# A nanobody against a Fis family transcriptional regulator

The surface covered by this nanobody was formed mainly by two helices of the target, a Fis family transcriptional regulator from a Bacteroidota bacterium, and by the loop following the later helix. It was a hydrophobic patch bordered by glutamates and glutamines. All structures and outcomes here were computed rather than measured, and real binding may differ.

Target: MMEVIALAGVVLSQASKLKENETVGKAVEGVIKWIGSALGKPSAREKLQQIEANQQVEDNVNSIKANLEFVLEDNQALQSQLAAKLEELQNLMQKEGIPMPSKTNTMNITGNENIGFQDINAQGNINITR

Starting binder: QVQLQESGGGLVQAGGSLRLSCAASGTSILFSTLGWYRQAPGKEREFVATIDFQDITKYADSVKGRFTISRDNAKNTVYLQMNSLKPEDTAVYYCAVRSVLRPGEVYWGQGTQVTVSS

Modelled complex:
Amino acid sequence: MMEVIALAGVVLSQASKLKENETVGKAVEGVIKWIGSALGKPSAREKLQQIEANQQVEDNVNSIKANLEFVLEDNQALQSQLAAKLEELQNLMQKEGIPMPSKTNTMNITGNENIGFQDINAQGNINITR
Amino acid sequence: QVQLQESGGGLVQAGGSLRLSCAASGTSILFSTLGWYRQAPGKEREFVATIDFQDITKYADSVKGRFTISRDNAKNTVYLQMNSLKPEDTAVYYCAVRSVLRPGEVYWGQGTQVTVSS
């Protein structure tokens, strides 16, 4: 999978959180609008709307990434346009001090639910609290 | 213009520790994979560690458990914490930055010398 598509997927997965910042949120909306136009399908537009509404985010993001892989393959112009939108977002996130949600940090944030719990009991107490 | 500046190298006794830093300017590292490589005299440059934009790390087998790569996006800086140093860790250490947004473009620092005495 192209790394630029993986990055776009992370941005989409965190879109509701990133949009809490007005400036960064407008750049996220720009990425989403560009993706909708590039895919050009009603079903893709519906999935992007659901992502923005924080509905079925993982499944919808995976579907959008698969569509982007297909559409961007052998299309350098579209790849460059997506990269340009993401560069705008990067610069604004850096300027605003907004961290990129990481896979490790995301797991830690939800880890009480997903820490496949090393540990509900006294030994788990050692690993549950961070 | 993209510039990478390593620091923190020096002479240390075997078993000691050093922390390397690499500050980037002219580009954001936020959407980048960052790495440390090293080159001992008479050898090819070899992989040490990487950290991607999602903070997923990879290490060479020879340094696992002793070295830790980390990043501070607010300072636009990548680090290498080196513990339990051995004479075979003696090398020039280079940082590298590769943006997801420009695949195929890799920027290198000028290197910092690490010397581990027995």

Numbering is sequential along each chain and follows no antibody scheme. In the starting model, the binder's CDR1 lay against target Gln90, Met93 and Gln94, CDR2 covered target Ala6, Leu7 and Val10, and CDR3 spanned both helices, from Glu3 to Glu87. Each round made one swap in the parent, meaning the best design up to that point.

## CDR3 and CDR1 along the later helix

In the first round, Leu101→Ala seemed to diminish predicted affinity greatly. The binder's leucine, in CDR3, had rested against target Ala83, Leu86 and Glu87, whereas alanine reached only Glu87 and the binder shifted. A methyl group was probably too short to cover this stretch of helix.

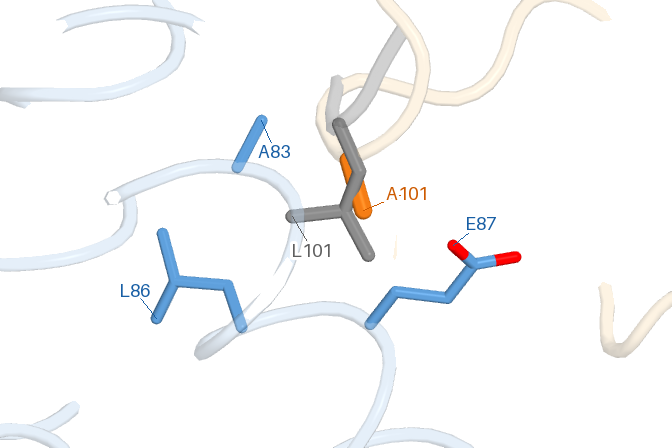
Leu101→Ala beside target Ala83, Leu86 and Glu87, with the old side chain in gray, the new one in orange and target residues in blue. Throughout, dashed lines are the polar contacts of just the one model drawn; the text counts only contacts that most of the models share.

Ser28→Asn in the binder's CDR1 was expected to lower affinity for the target sharply. Serine had sat against target Gln90 and Gln94, hydrogen bonding to the latter. Asparagine kept all this and added a bond to Asn91, but the pose moved, and binder Leu30 and Phe31 lost touch with target Met100 and Leu86, respectively. Accommodating the larger side chain may have cost more in nearby packing than new hydrogen bonds could repay.

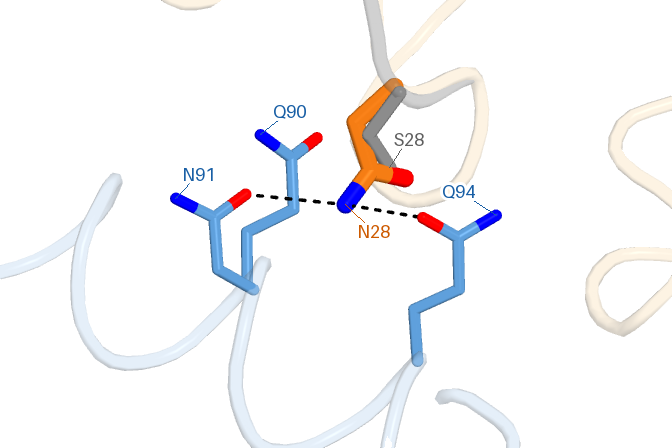
Ser28→Asn with target Gln90, Asn91 and Gln94.

With Leu30→Ser, the modelled binder held the target far less firmly. This CDR1 leucine had covered target Gln90, Met93 and Met100. Serine retained only Met100, hydrogen bonding to its backbone. The binder settled differently, gaining other bonds to the target's loop while losing those from CDR1 to Gln90 and Gln94. Polar contacts were apparently a poor substitute for a leucine against the methionines.

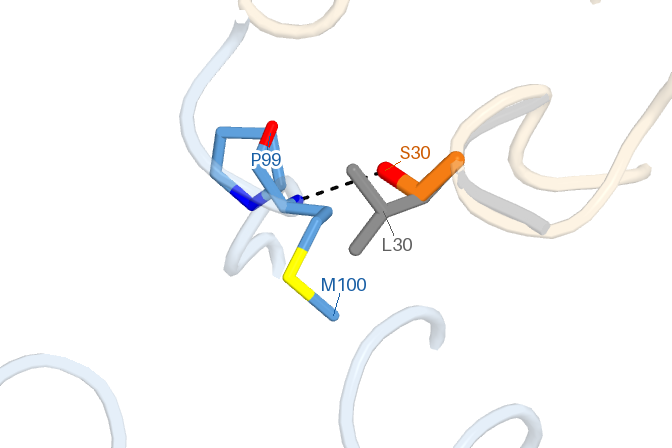
Leu30→Ser with target Pro99 and Met100.

For predicted binding, Ser28→Asp was very harmful. Aspartate still lay against target Gln90 and Gln94, but the hydrogen bond was gone, and binder Phe31 came away from target Met93. As with asparagine, a larger residue here seemed to disturb the neighbouring hydrophobic contacts.

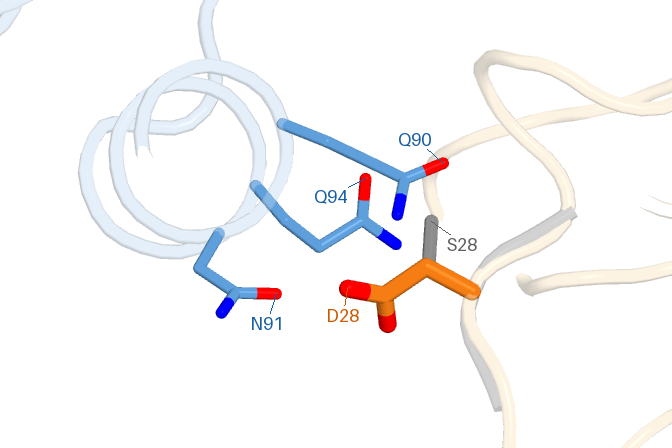
Ser28→Asp with target Gln90, Asn91 and Gln94.

According to the prediction, the Arg102→Ser variant bound the target worse than the parent. The CDR3 arginine had formed a salt bridge with target Glu87, while the short, neutral serine found no lasting partner. That suggested a useful charge pair, although losing it cost less than shortening the adjacent leucine had.

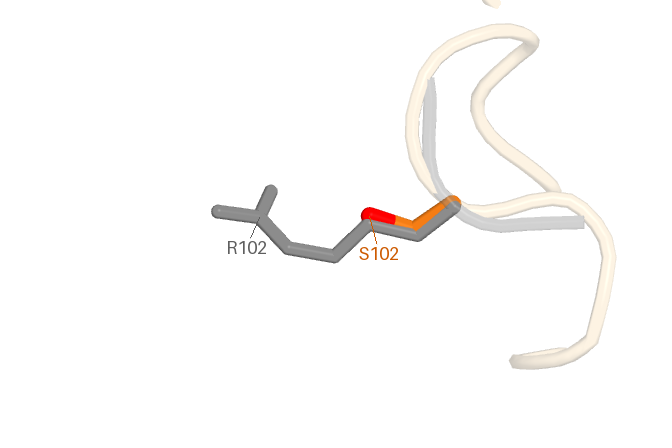
Arg102→Ser, with no target residue near enough to be drawn.

Ser28→Glu seemed to diminish modelled affinity severely. Like aspartate, glutamate stayed against target Gln90 and Gln94 without making serine's hydrogen bond. Extra reach did not rescue the acid, and its bulk, perhaps together with the cost of partly burying a charge, was the likely problem.

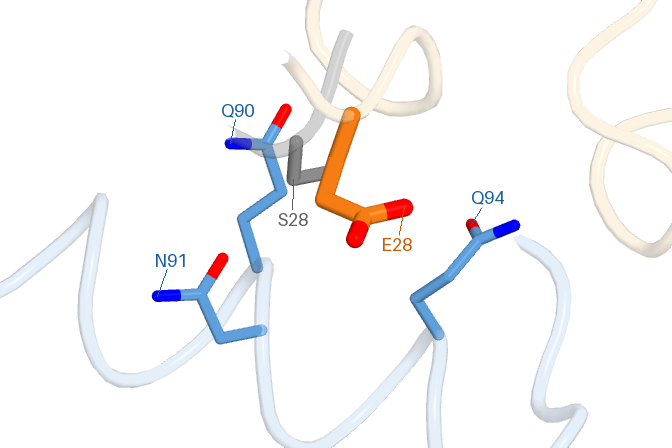
Ser28→Glu with target Gln90, Asn91 and Gln94.

## CDR2 and CDR1 around the hydrophobic patch

Ile56→Lys in the binder's CDR2 was expected to lower affinity for the target. Isoleucine had only grazed target Lys103, and the new lysine made no persistent contact. Repulsion between the lysines was one possibility, but such sparse contacts did not really explain the loss.

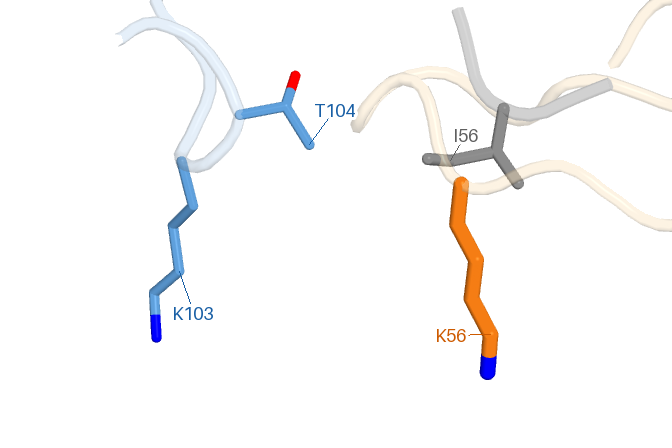
Ile56→Lys with target Lys103 and Thr104.

With Phe31→Lys, the binder was predicted to hold the target much less firmly. This CDR1 phenylalanine had occupied the middle of the patch, among target Leu7, Leu86, Leu89, Gln90, Met93 and Met100, with a backbone hydrogen bond to Gln90. The variant could not be placed reliably on the target, so its contacts were unknown. A charged amine would presumably be costly to bury among leucines and methionines.

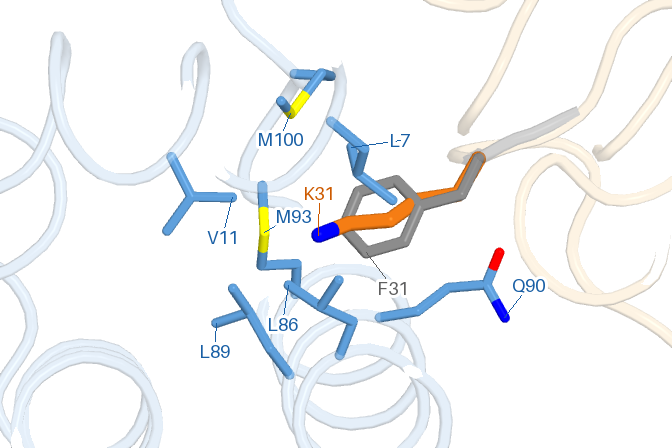
Phe31→Lys superposed on the parent's pose, among target Leu7, Leu86, Leu89, Gln90, Met93 and Met100.

For computed binding to the target, Phe53→Ile was highly damaging. The CDR2 ring had lain across target Ala6, Leu7 and Val10 on the earlier helix, whereas isoleucine merely brushed Leu7 and Met100. The pose changed, and binder Val100 lost target Val4. Hydrophobicity alone appeared insufficient, probably because a compact, branched side chain could not cover the same area as a ring.

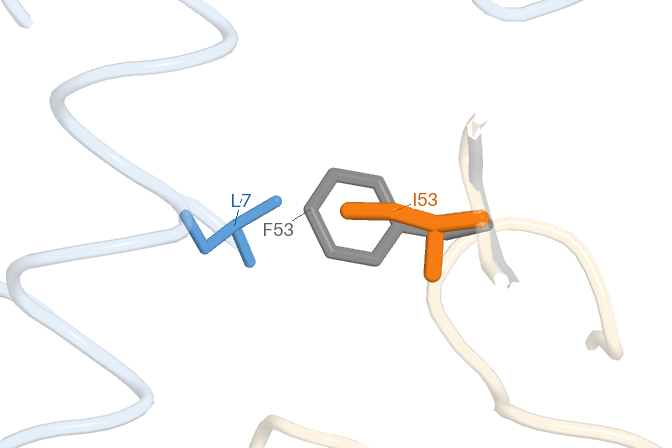
Phe53→Ile with target Leu7.

According to the prediction, the Ser28→Gly variant bound about as well as the parent, which was retained. Glycine made only glancing contact with target Gln90 and Gln94, but the backbone of binder Ile29 and Leu30 now hydrogen bonded to Gln94, perhaps making up for the missing hydroxyl. Set beside asparagine, aspartate and glutamate, this suggested that small size mattered more here than serine's own hydrogen bond.

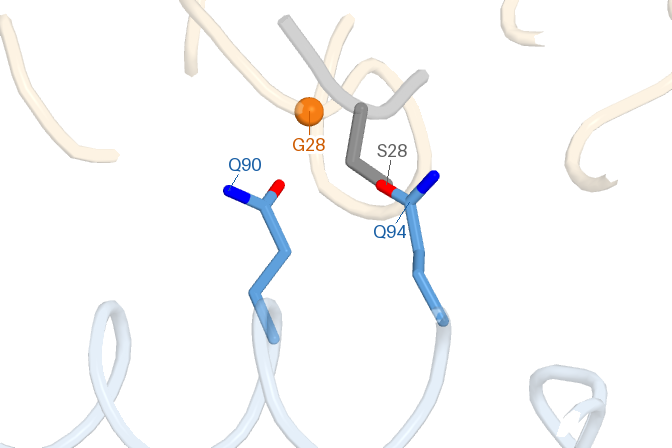
Ser28→Gly with target Gln90 and Gln94.

Leu30→Phe seemed to cut predicted affinity steeply. Where leucine had fitted against target Gln90, Met93 and Met100, phenylalanine kept no stable contact, and the binder moved. The site apparently could not accommodate a rigid ring, however hydrophobic.

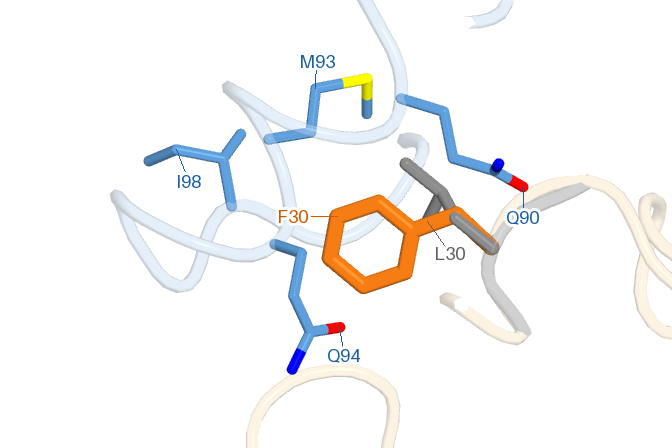
Leu30→Phe with target Gln90, Met93, Gln94 and Ile98.

Phe53→Val in the binder was expected to lower affinity by a wide margin. No dependable model of the complex emerged, so there were no new contacts to inspect. Valine is smaller still than isoleucine and probably could not replace the ring over target Ala6, Leu7 and Val10.

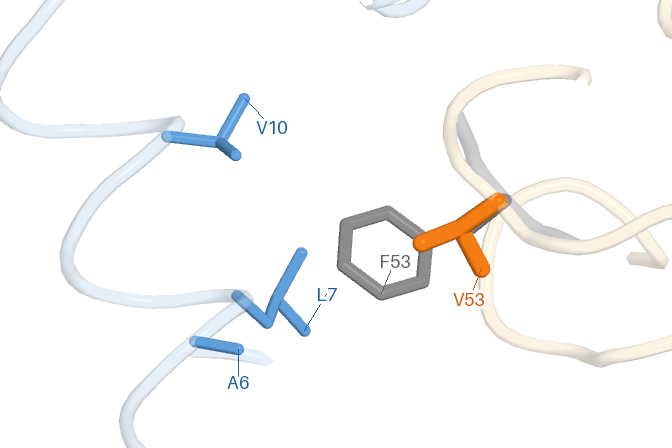
Phe53→Val superposed on the parent's pose, with target Ala6, Leu7 and Val10.

With Leu30→Ile, the modelled binder held the target less firmly, though the loss was milder than with serine or phenylalanine. Isoleucine kept target Met93 and picked up Gln94, but gave up Gln90 and Met100. Since these isomers differ only in where they branch, the position seemed to select for shape as well as size and hydrophobicity.

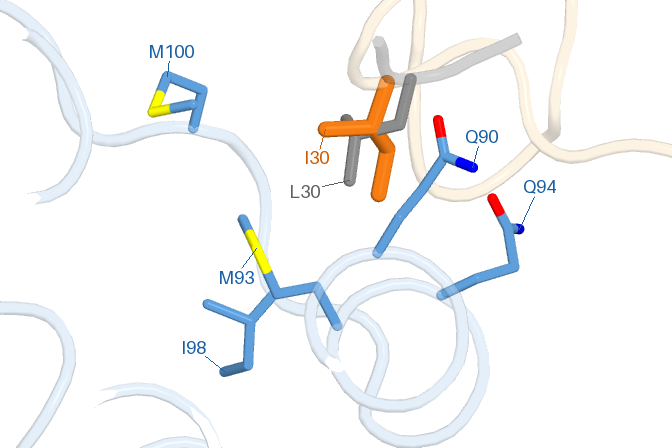
Leu30→Ile with target Gln90, Met93, Gln94, Ile98 and Met100.

For predicted binding, Phe31→Leu was severely detrimental. As with lysine, the variant's position on the target remained uncertain. Charge therefore could not be the whole story at this site. The likelier reading was that the size and flat shape of phenylalanine were needed to bridge target Leu7 on one helix and Leu86, Leu89 and Met93 on the other.

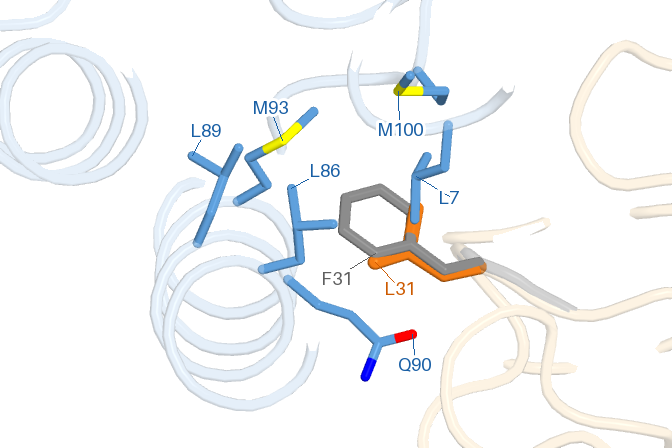
Phe31→Leu superposed on the parent's pose, among target Leu7, Leu86, Leu89, Gln90, Met93 and Met100.

## The earlier helix and the target's C-terminal stretch

According to the prediction, the Phe53→Trp variant bound the target better than the parent, and it became the new parent. Tryptophan preserved the contacts with target Ala6, Leu7 and Val10 and extended to Glu3, which it both touched and hydrogen bonded. The indole offers a broader face and an NH donor, which plausibly suited a hydrophobic surface ending in a carboxylate.

The pose adjusted, so that binder Gln54 no longer leaned on target Val10 and Lys103, and binder Asp55 lost its bond to target Ser102. Those contacts were apparently expendable, at least with tryptophan present.

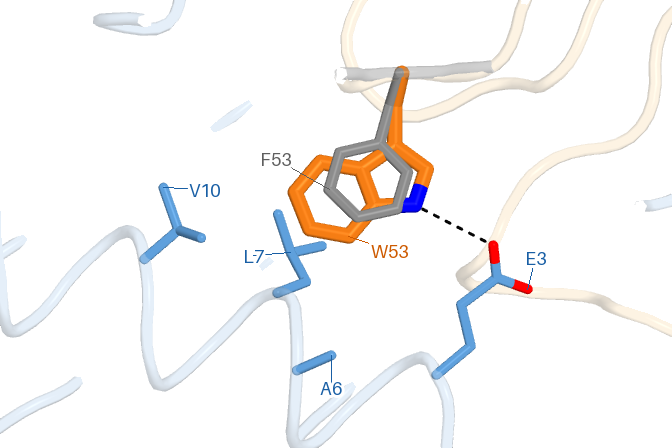
Phe53→Trp with target Glu3, Ala6, Leu7 and Val10.

Thr57→Val, made on the parent carrying Trp53, seemed to leave predicted affinity essentially intact and was not carried forward. The CDR2 threonine had skimmed target Met107 and Asn108, and valine was similarly marginal against Asn108 and Ile109. With so little contact, exchanging a hydroxyl for a methyl probably had little to act on.

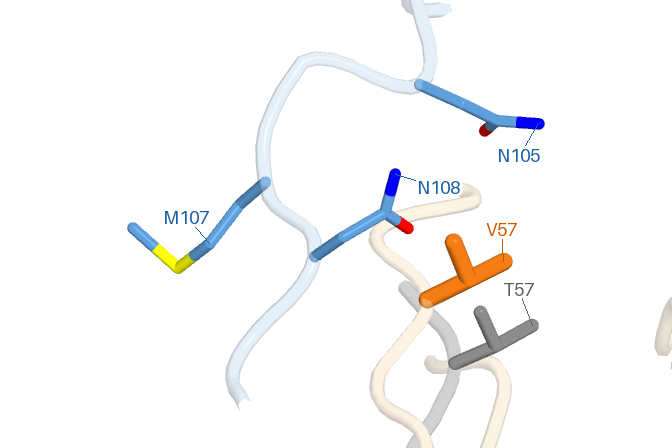
Thr57→Val with target Asn105, Met107 and Asn108.

Thr33→Asn in the binder's CDR1 was expected to raise affinity for the target, and it was kept. In the parent, threonine had rested against target Phe117. Asparagine instead hydrogen bonded to target Glu3 as the pose shifted. Its amide may have helped by joining binder Trp53 in donating to the same carboxylate.

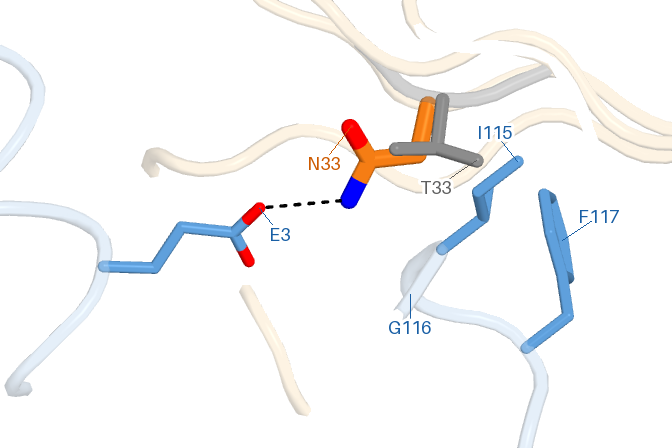
Thr33→Asn with target Glu3, Ile115, Gly116 and Phe117.

## The interface as a whole

The best design carried Thr33→Asn/Phe53→Trp and was predicted to bind far better than the starting nanobody. Its interface was modelled with confidence. Binder Asn33 and Trp53 both engaged target Glu3, while the starting salt bridge from binder Arg98 to that residue no longer appeared.

Final binder: QVQLQESGGGLVQAGGSLRLSCAASGTSILFSNLGWYRQAPGKEREFVATIDWQDITKYADSVKGRFTISRDNAKNTVYLQMNSLKPEDTAVYYCAVRSVLRPGEVYWGQGTQVTVSS

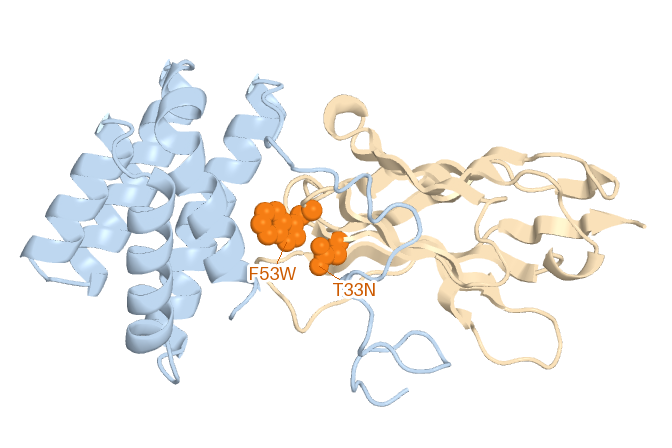
The whole complex, with the target in pale blue, the binder in pale orange and the Thr33→Asn/Phe53→Trp side chains as orange spheres.

The predictions favored a closely fitted hydrophobic core on the binder: Phe31 between the target's helices, Leu30 against target Met93 and Met100, Leu101 against target Ala83 and Leu86, and a large aromatic at position 53, preferably tryptophan, across the earlier helix. Around that core they favored hydrogen bond donors at binder positions 33 and 53 facing target Glu3, an arginine at 102 facing target Glu87, and a small residue, serine or glycine, at 28. Binder position 57 accepted either threonine or valine.

They disfavored shrinking or reshaping the binder's core side chains, putting serine or phenylalanine at 30, placing lysine at 31 or 56, and enlarging position 28. Added hydrogen bonds accompanied a predicted gain only where the core packing survived.